User: The target is the transcriptional regulator MraZ from a Tissierellia bacterium: MFGQNTHAVDPKGRVNIPMKFRDKLGETFYLVKSTDQCLDVFPAPAWEELQRKIQQASQFNKAIKDYQRIVISSAVESSTDRQGRVLIPQNLRDFAQIEKEIMIAGLGERLEIWALDKWNERYAVEDVDMDAIAEELAKLGV

The starting design is a 65-residue minibinder: SAEEEIELEAAIRRLEHIIILLERLLEKLRSSGKDDAKHKRKIRRAERLLAIARAIAERVRRALQ

Co-folded model of the target and the binder:
């Protein structure tokens, strides 16, 4: 799932899922709080695999167990209605500071839902430090 | 190990952020209409960093498979 689309949230908290993502998302999917002040949207198979990985790792790692509590406890099982809309619960909208305008971004095996102003703030090019990026890529490439 | 896989997932998210940021930077730089040497160096550097970020992301995704 790839691409970026702006959308509006209706007064009840529903958003249209882009048609290009609906088949890959499947009938059942999960809305989850992200560490990036956005929402993650996982297809059910991708969510189940992530839960499996976290559970295996948490047996031996307290930090991962704490991560499990934050991420898994926030998950809301969801589906689209006949018009391709999903309800974003109020507590998830509050977490992501979603009011009206959003960005829906496809990132391979998941979607992200951002308040549009938070998306534009996160990806403001005026603050790009290419020296810092080069340094980070060197660390990630090892 | 499952710990290594979670660290690789975090690395992928960081690389995805870098890729999006560089793509938006390039879009802005290319649309500016400037063509001086300093501007062209910025474009080429951003292009090289984007290629590096994409290559690392590909390696990390393969390691997660």
């Amino acid at each position: 799932m790839f691409g970026q689309n702006t959308h509006a949230v209706d007064p009840k908290g529903r958003v249209n899922i882009p048609m290009k993502f609906r088949d890959k998302l499947g009938e059942t999917f999960y809305l989850v709080k992200s560490t990036d002040q956005c929402l993650d949207v996982f297809p059910a198979p991708a969510w189940e695999e992530l839960q499996r990985k976290i559970q295996q790792a948490s047996q031996f790692n307290k930090a991962i167990k704490d991560y499990q509590r934050i991420v898994i406890s926030s998950a809301v099982e969801s589906s689209t209605d006949r018009q391709g809309r999903v309800l974003i619960p109020q507590n998830l909208r509050d977490f992501a500071q979603i009011e009206k305008e959003i960005m829906i971004a496809g990132l391979g095996e998941r979607l992200e839902i951002w308040a549009l102003d938070k998306w534009n703030e996160r990806y403001a090019v005026e603050d790009v430090d290419m020296d810092a990026i080069a340094e980070e890529l060197a660390k990630l490439g090892v | 190990s499952a710990e290594e896989e979670i660290e690789l997932e975090a690395a992928i998210r960081r690389l995805e952020h870098i890729i999006i940021l560089l793509e938006r930077l390039l879009e802005k730089l290319r649309s500016s209409g400037k063509d001086d040497a300093k501007h062209k160096r910025k474009i080429r550097r951003a292009e090289r960093l984007l290629a590096i970020a994409r290559a690392i992301a590909e390696r990390v995704r393969r390691a997660l498979q």

Where does it sit?

Expert: Binder helix 1 runs from target K53, I54 and I64, past a charged patch around D40 and R110, to W119, Y123 and V125. Helix 2 lies against the target stretch from M130 to G141. All structures and outcomes here are computed predictions about the interface, not measurements.

User: In helix 1, binder I6 rests on target I54 and I64, while A10 has no steady partner. How does I6L+A10F change affinity?

Expert: It is predicted to raise it, so this mutant becomes the working design. L6 keeps both contacts and adds target K53, while F10 meets target Y67. Extra nonpolar burial probably helps, though either substitution could be responsible.

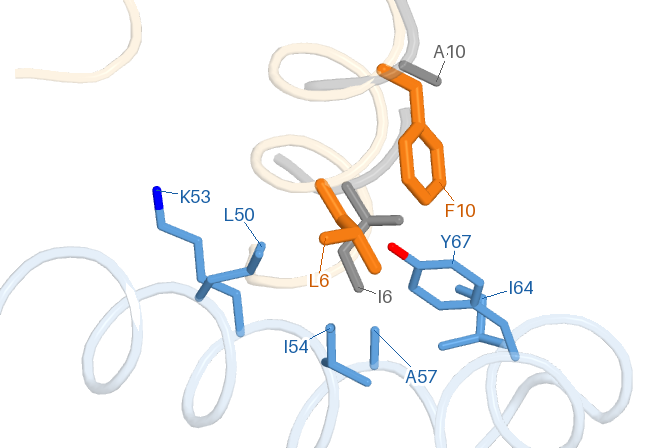
I6L+A10F, with old side chains gray, new ones orange, and target residues including K53, I54, I64 and Y67 blue. These views use one predicted model apiece and draw its polar contacts as dashes; the description keeps to bonds found in a majority of the models.

User: Binder L6 now touches target K53, I54 and I64, and A53 in helix 2 touches target L137. True or false: with L6E+A53R, the binder no longer binds as well.

Expert: True, predicted binding is far weaker. The mutant cannot be placed reliably on the target, so its contacts are unknown. Putting charges into two largely nonpolar sites is a plausible cause.

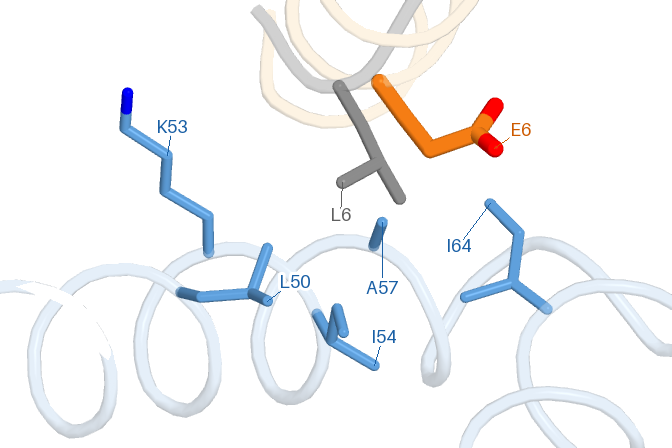
L6E beside target K53, I54 and I64.

User: In helix 1, R13 forms salt bridges with target D40 and E112, and I20 lies against target W119 and Y123. Would R13P+I20Q be expected to raise or lower binding?

Expert: Lower it, most likely by a lot. P13 loses the salt bridges, and Q20 gives up W119 while hydrogen bonding to target Q4. Proline may also distort the helix.

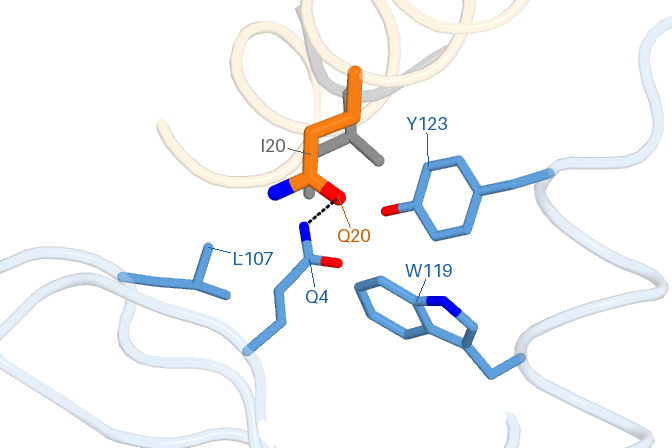
I20Q among target Q4, L107, W119 and Y123.

User: Binder A11 in helix 1 grazes target L140, and R59 in helix 2 grazes target G141. I'm deciding whether to order A11Q+R59L. Does it bind better or worse than the working design?

Expert: Neither, the prediction is about the same, so it is not kept. Q11 settles against L140, while L59 has no lasting contact. These peripheral changes may be too small to matter.

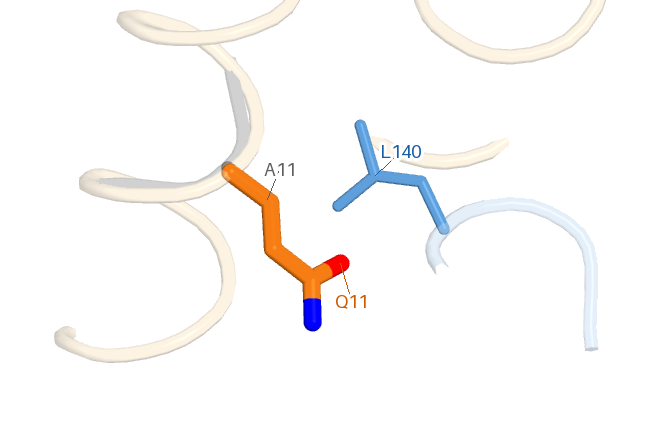
A11Q next to target L140.

User: Binder E16 in helix 1 touches target L107 and pairs with target R110, while I52 in helix 2 touches target L137. Does E16Q+I52R make the binder stickier?

Expert: Yes, it is modelled as stickier, and both substitutions are carried forward. Q16 replaces the salt bridge with hydrogen bonds to R110 and the L107 backbone, while R52 still contacts L137. An amide both donates and accepts hydrogen bonds, which may suit this spot, but R52 could contribute too.

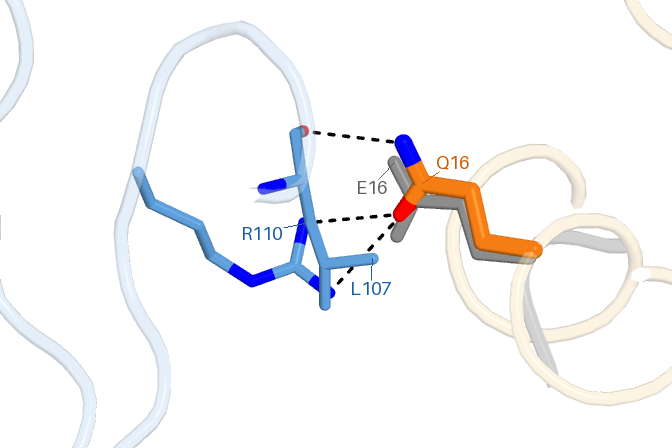
E16Q with target L107 and R110.

User: In helix 1, E5 forms a salt bridge with target K53, and L25 nestles among target V125, V128 and M130. Is it correct that E5K+L25D outperforms the working design?

Expert: No, it is predicted to underperform by a wide margin. K5 has no steady partner, and D25 retains only V128. Losing a charge pair and placing a carboxylate on a hydrophobic patch could both be costly.

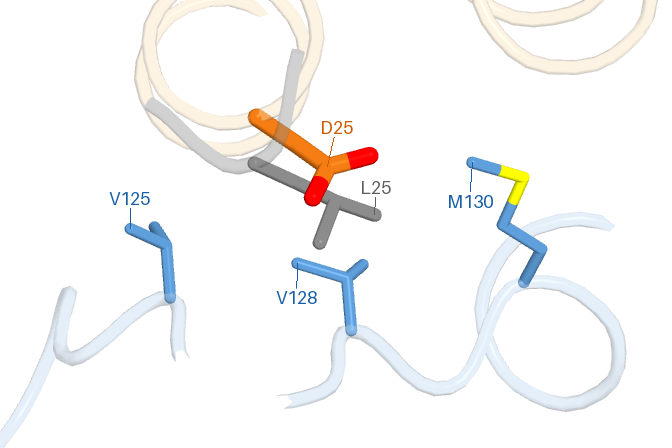
L25D facing target V125, V128 and M130.

User: Binder E3, near the start of helix 1, hydrogen bonds to target N61, and A11 just reaches target L140. How does E3S+A11E change affinity?

Expert: It is expected to leave it unchanged, so the working design stays. S3 loses the N61 bond and only brushes target A57. E11 contacts L140 and hydrogen bonds to the target G141 backbone, so loss and gain may cancel.

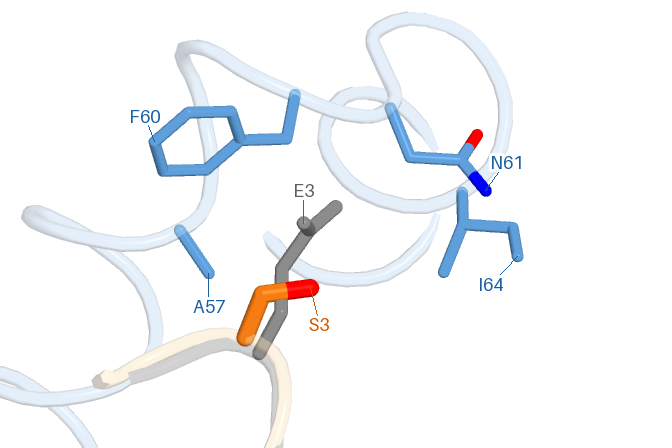
E3S near target A57, F60, N61 and I64.

User: Binder R13 now bridges to target D36, D40 and E112, hydrogen bonds to S34 and leans on R110. True or false: R13K weakens binding.

Expert: False, computed binding is about as good, though the working design keeps arginine. K13 loses E112, retains the other partners and adds a hydrogen bond to target T35. Either flexible positive side chain seems to suit this acidic patch.

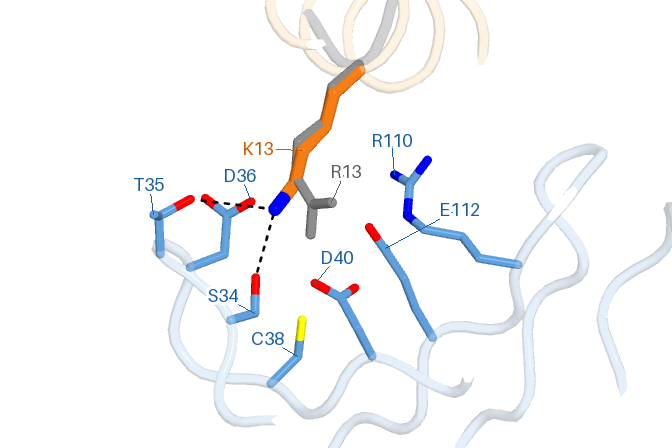
R13K among target S34, T35, D36, D40, R110 and E112.

User: With binder E3 bonded to target N61 and binder I20 against target W119 and Y123, would E3P+I20Q raise or lower binding?

Expert: Lower it sharply, according to the prediction. P3 trades N61 for target A57 and F60, and binder E5 loses its salt bridge to target K53. Q20 keeps both aromatic neighbours and hydrogen bonds to Y123. Both I20Q mutants fare poorly, suggesting a nonpolar preference there, but each also carries a proline.

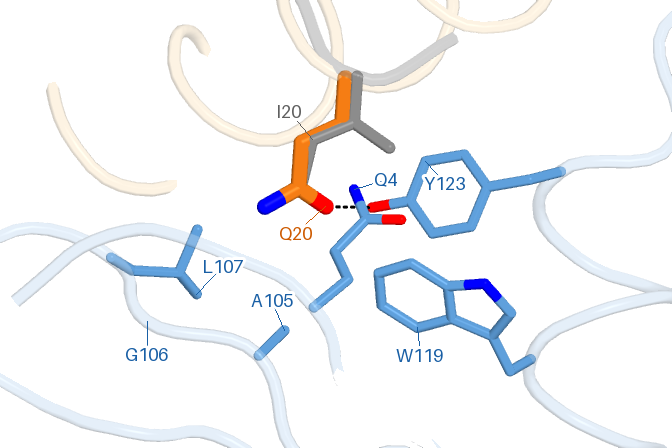
I20Q with target L107, W119 and Y123.

User: Binder A11 skims target L140, and R45 in helix 2 touches target M130 and pairs with target D131. If I order A11V+R45L, should I expect better or worse binding?

Expert: Neither, expect about the same, so it is set aside. V11 rests on L140, and L45 keeps M130 but loses D131. Binder L49 also regains a contact with target L137, so added packing may offset the missing salt bridge.

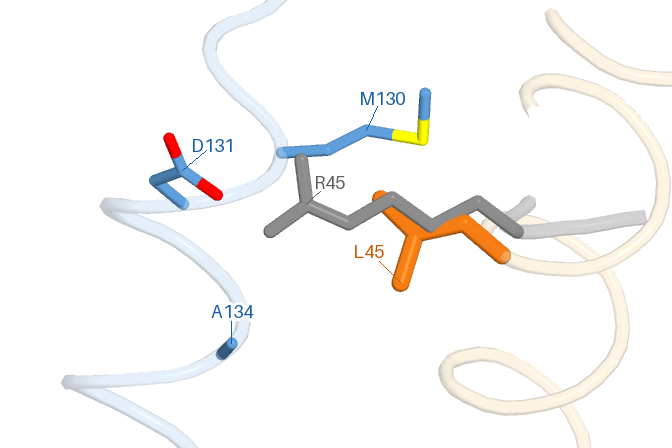
R45L beside target M130, D131 and A134.

User: At that same position by target M130 and D131, does R45K alone make the binder stickier?

Expert: No, it is modelled as about equally sticky, and R45 stays. K45 preserves the M130 contact and the D131 salt bridge, apparently doing much the same job.

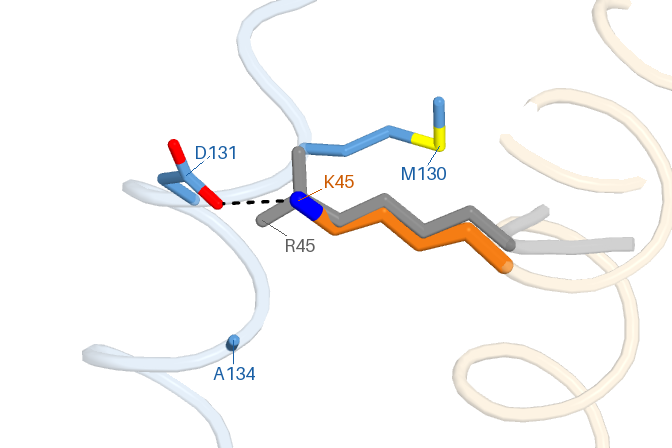
R45K beside target M130, D131 and A134.

User: Binder V60, late in helix 2, has no regular contact with the target. Is it correct that V60H outperforms the working design?

Expert: Yes, it is predicted to bind better, and H60 joins the working design. It hydrogen bonds to the backbone of target L140, which a valine side chain cannot do. Binder R14 also reaches L140, and binder R59 bonds to the target G141 backbone, probably securing this end of the target helix.

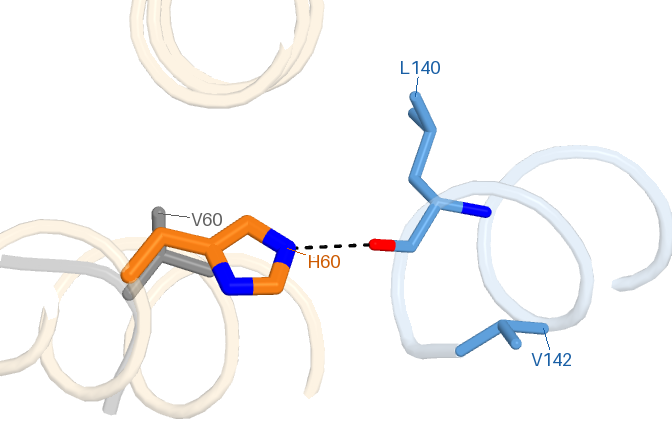
V60H near target L140 and V142.

User: Binder R13 pairs with target D36, D40 and E112, and L25 covers target V125, V128 and M130. How does R13W+L25M change affinity?

Expert: It lowers the predicted affinity. M25 keeps the same partners. W13 lies against target D36, L107 and R110 and hydrogen bonds to E112, while binder Q16 loses its bond to R110. The missing salt bridges are the likelier cause, although the substitutions are not separated.

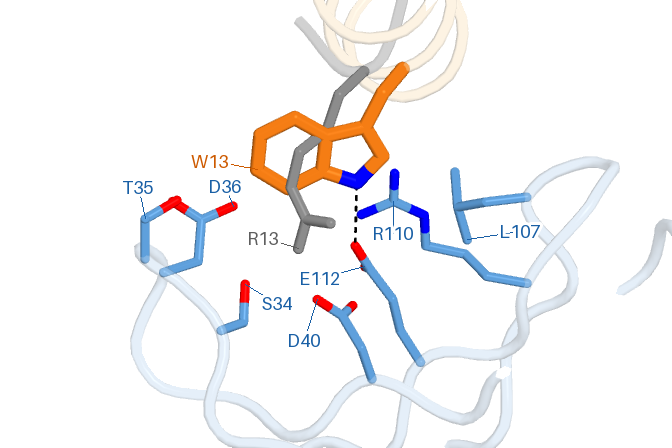
R13W among target D36, D40, L107, R110 and E112.

User: Binder Q16 hydrogen bonds to target L107 and R110, and R52 touches target L137. True or false: reverting them with Q16E+R52I weakens binding.

Expert: True, it is computed to bind less well. E16 recovers the R110 salt bridge but loses the L107 backbone bond, and I52 still touches L137. This supports the earlier gain from the pair without showing which member matters more.

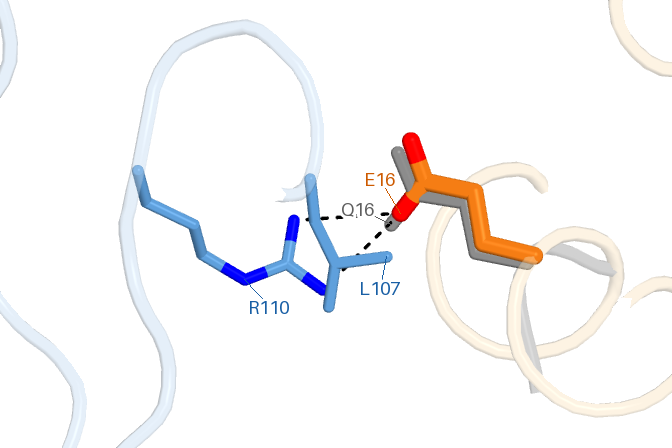
Q16E with target L107 and R110.

User: In helix 1, I20 sits on target W119 and Y123, and L21 on target Y123 and V128. Would I20R+L21D be expected to raise or lower binding?

Expert: Lower it greatly, most likely. R20 forms a salt bridge with target E112, and D21 with target R122, but D21 leaves Y123 and binder Q16 loses its hydrogen bonds. The new charge pairs apparently cannot repay the cost of burying charges on this nonpolar surface.

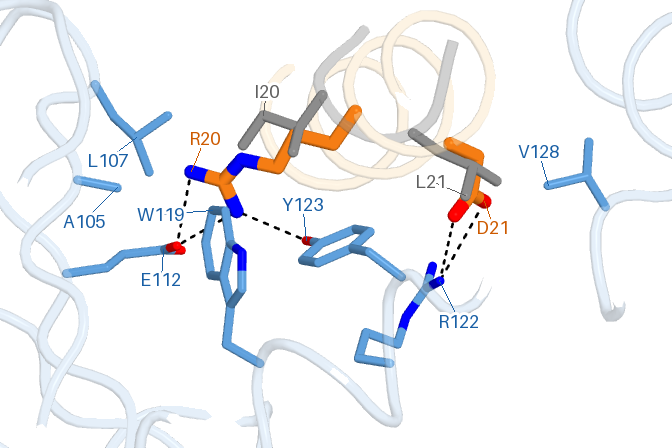
I20R+L21D among target E112, W119, R122, Y123 and V128.

User: Binder K28 in helix 1 touches target V125 and pairs with target E126. I'm considering ordering K28R. Does it bind better or worse?

Expert: Neither, predicted binding is about the same, so K28 stays. R28 makes the same contacts, suggesting that either long, positive side chain serves.

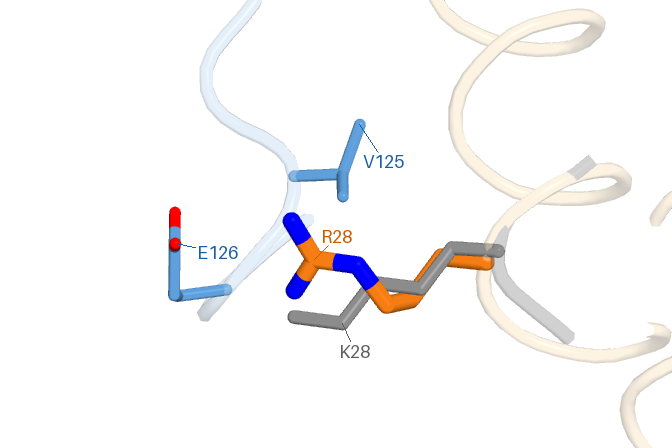
K28R next to target V125 and E126.

User: Binder R13 engages target D36, D40 and E112, and R52 lies on target L137. Does R13K+R52M make the binder stickier?

Expert: No, it is modelled as less sticky. Of those acids, K13 retains only D36, while M52 still touches L137. R13K alone is neutral in an earlier background, which points toward R52M or the combination, but the contacts at 52 do not explain why.

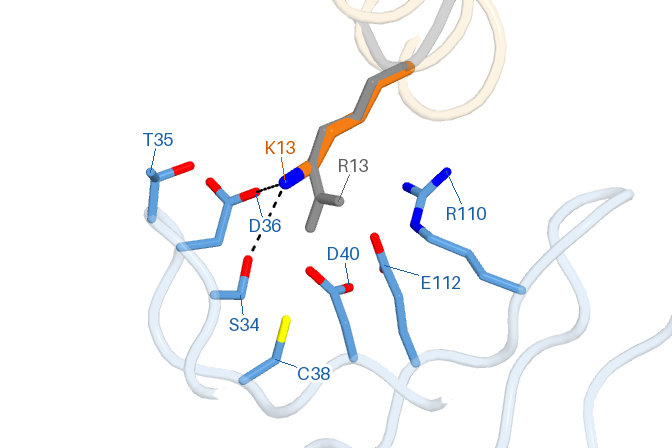
R13K with target S34, D36, D40, R110 and E112.

User: Binder L6 fits against target K53, I54 and I64. Is it correct that L6H outperforms the working design?

Expert: No, it is predicted to fall far short. H6 keeps I64 and reaches target Y67, but leaves K53 and I54. A polar ring is probably a poor match for this hydrophobic pocket.

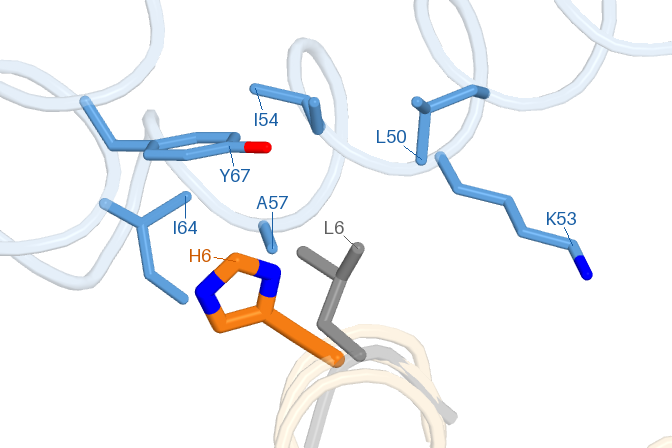
L6H among target K53, I54, I64 and Y67.

User: Binder E3 bonds to target N61, and L6 occupies that same pocket. How does E3F+L6F change affinity?

Expert: It is expected to lower it. F3 rests on target N61 and I64 without the hydrogen bond. F6 touches target I54, A57, I64 and Y67, but binder positions 2, 5 and 6 stop packing against target K53. The bulkier rings may nudge the helix out of place.

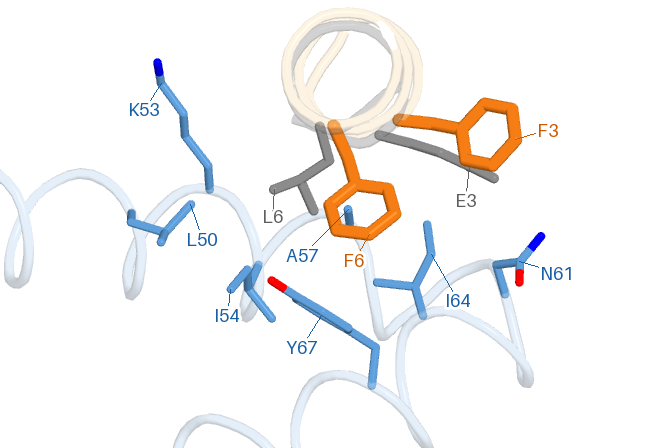
E3F+L6F near target K53, I54, A57, N61, I64 and Y67.

User: Which design comes out best overall?

Expert: The one carrying I6L+A10F+E16Q+I52R+V60H. It is predicted to bind far better than the start, with a confidently modelled interface.

Its sequence is: SAEEELELEFAIRRLQHIIILLERLLEKLRSSGKDDAKHKRKIRRAERLLARARAIAERHRRALQ

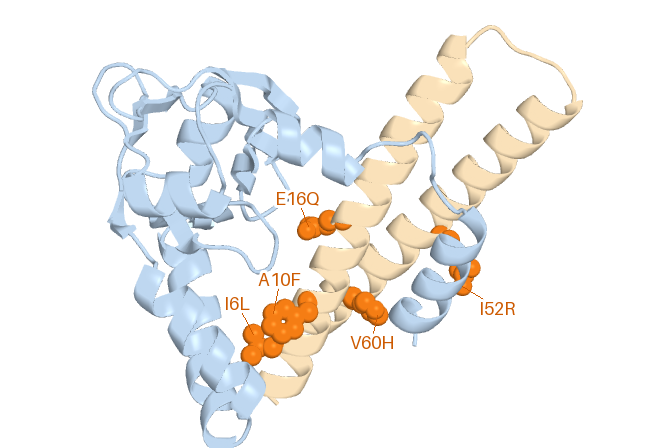
The whole final complex, with the target pale blue, the binder pale orange and side chains that differ from the start as orange spheres.

User: What does this target want from a binder?

Expert: The predictions favor nonpolar anchors along helix 1: leucine at 6 against target K53, I54 and I64, and hydrophobic side chains at 20, 21 and 25 over target W119, Y123, V125, V128 and M130. Binder F10 arrives together with L6 but has no steady contact in the final complex, so its role is uncertain.

Between those anchors, they favor a positive charge at 13 for target D36, D40 and E112, and glutamine at 16 for target L107 and R110, accompanied by arginine at 52 on target L137. Histidine at 60 adds a hydrogen bond to the target L140 backbone. Binder positions 11, 28, 45 and 59 appear tolerant of the substitutions tried.

The predictions argue against histidine at 6. From combined substitutions, they also caution against charged or polar residues at the nonpolar anchors, bulky rings at 3 and 6 together, prolines in helix 1, and removing the charge at 13, even when the replacement makes new contacts.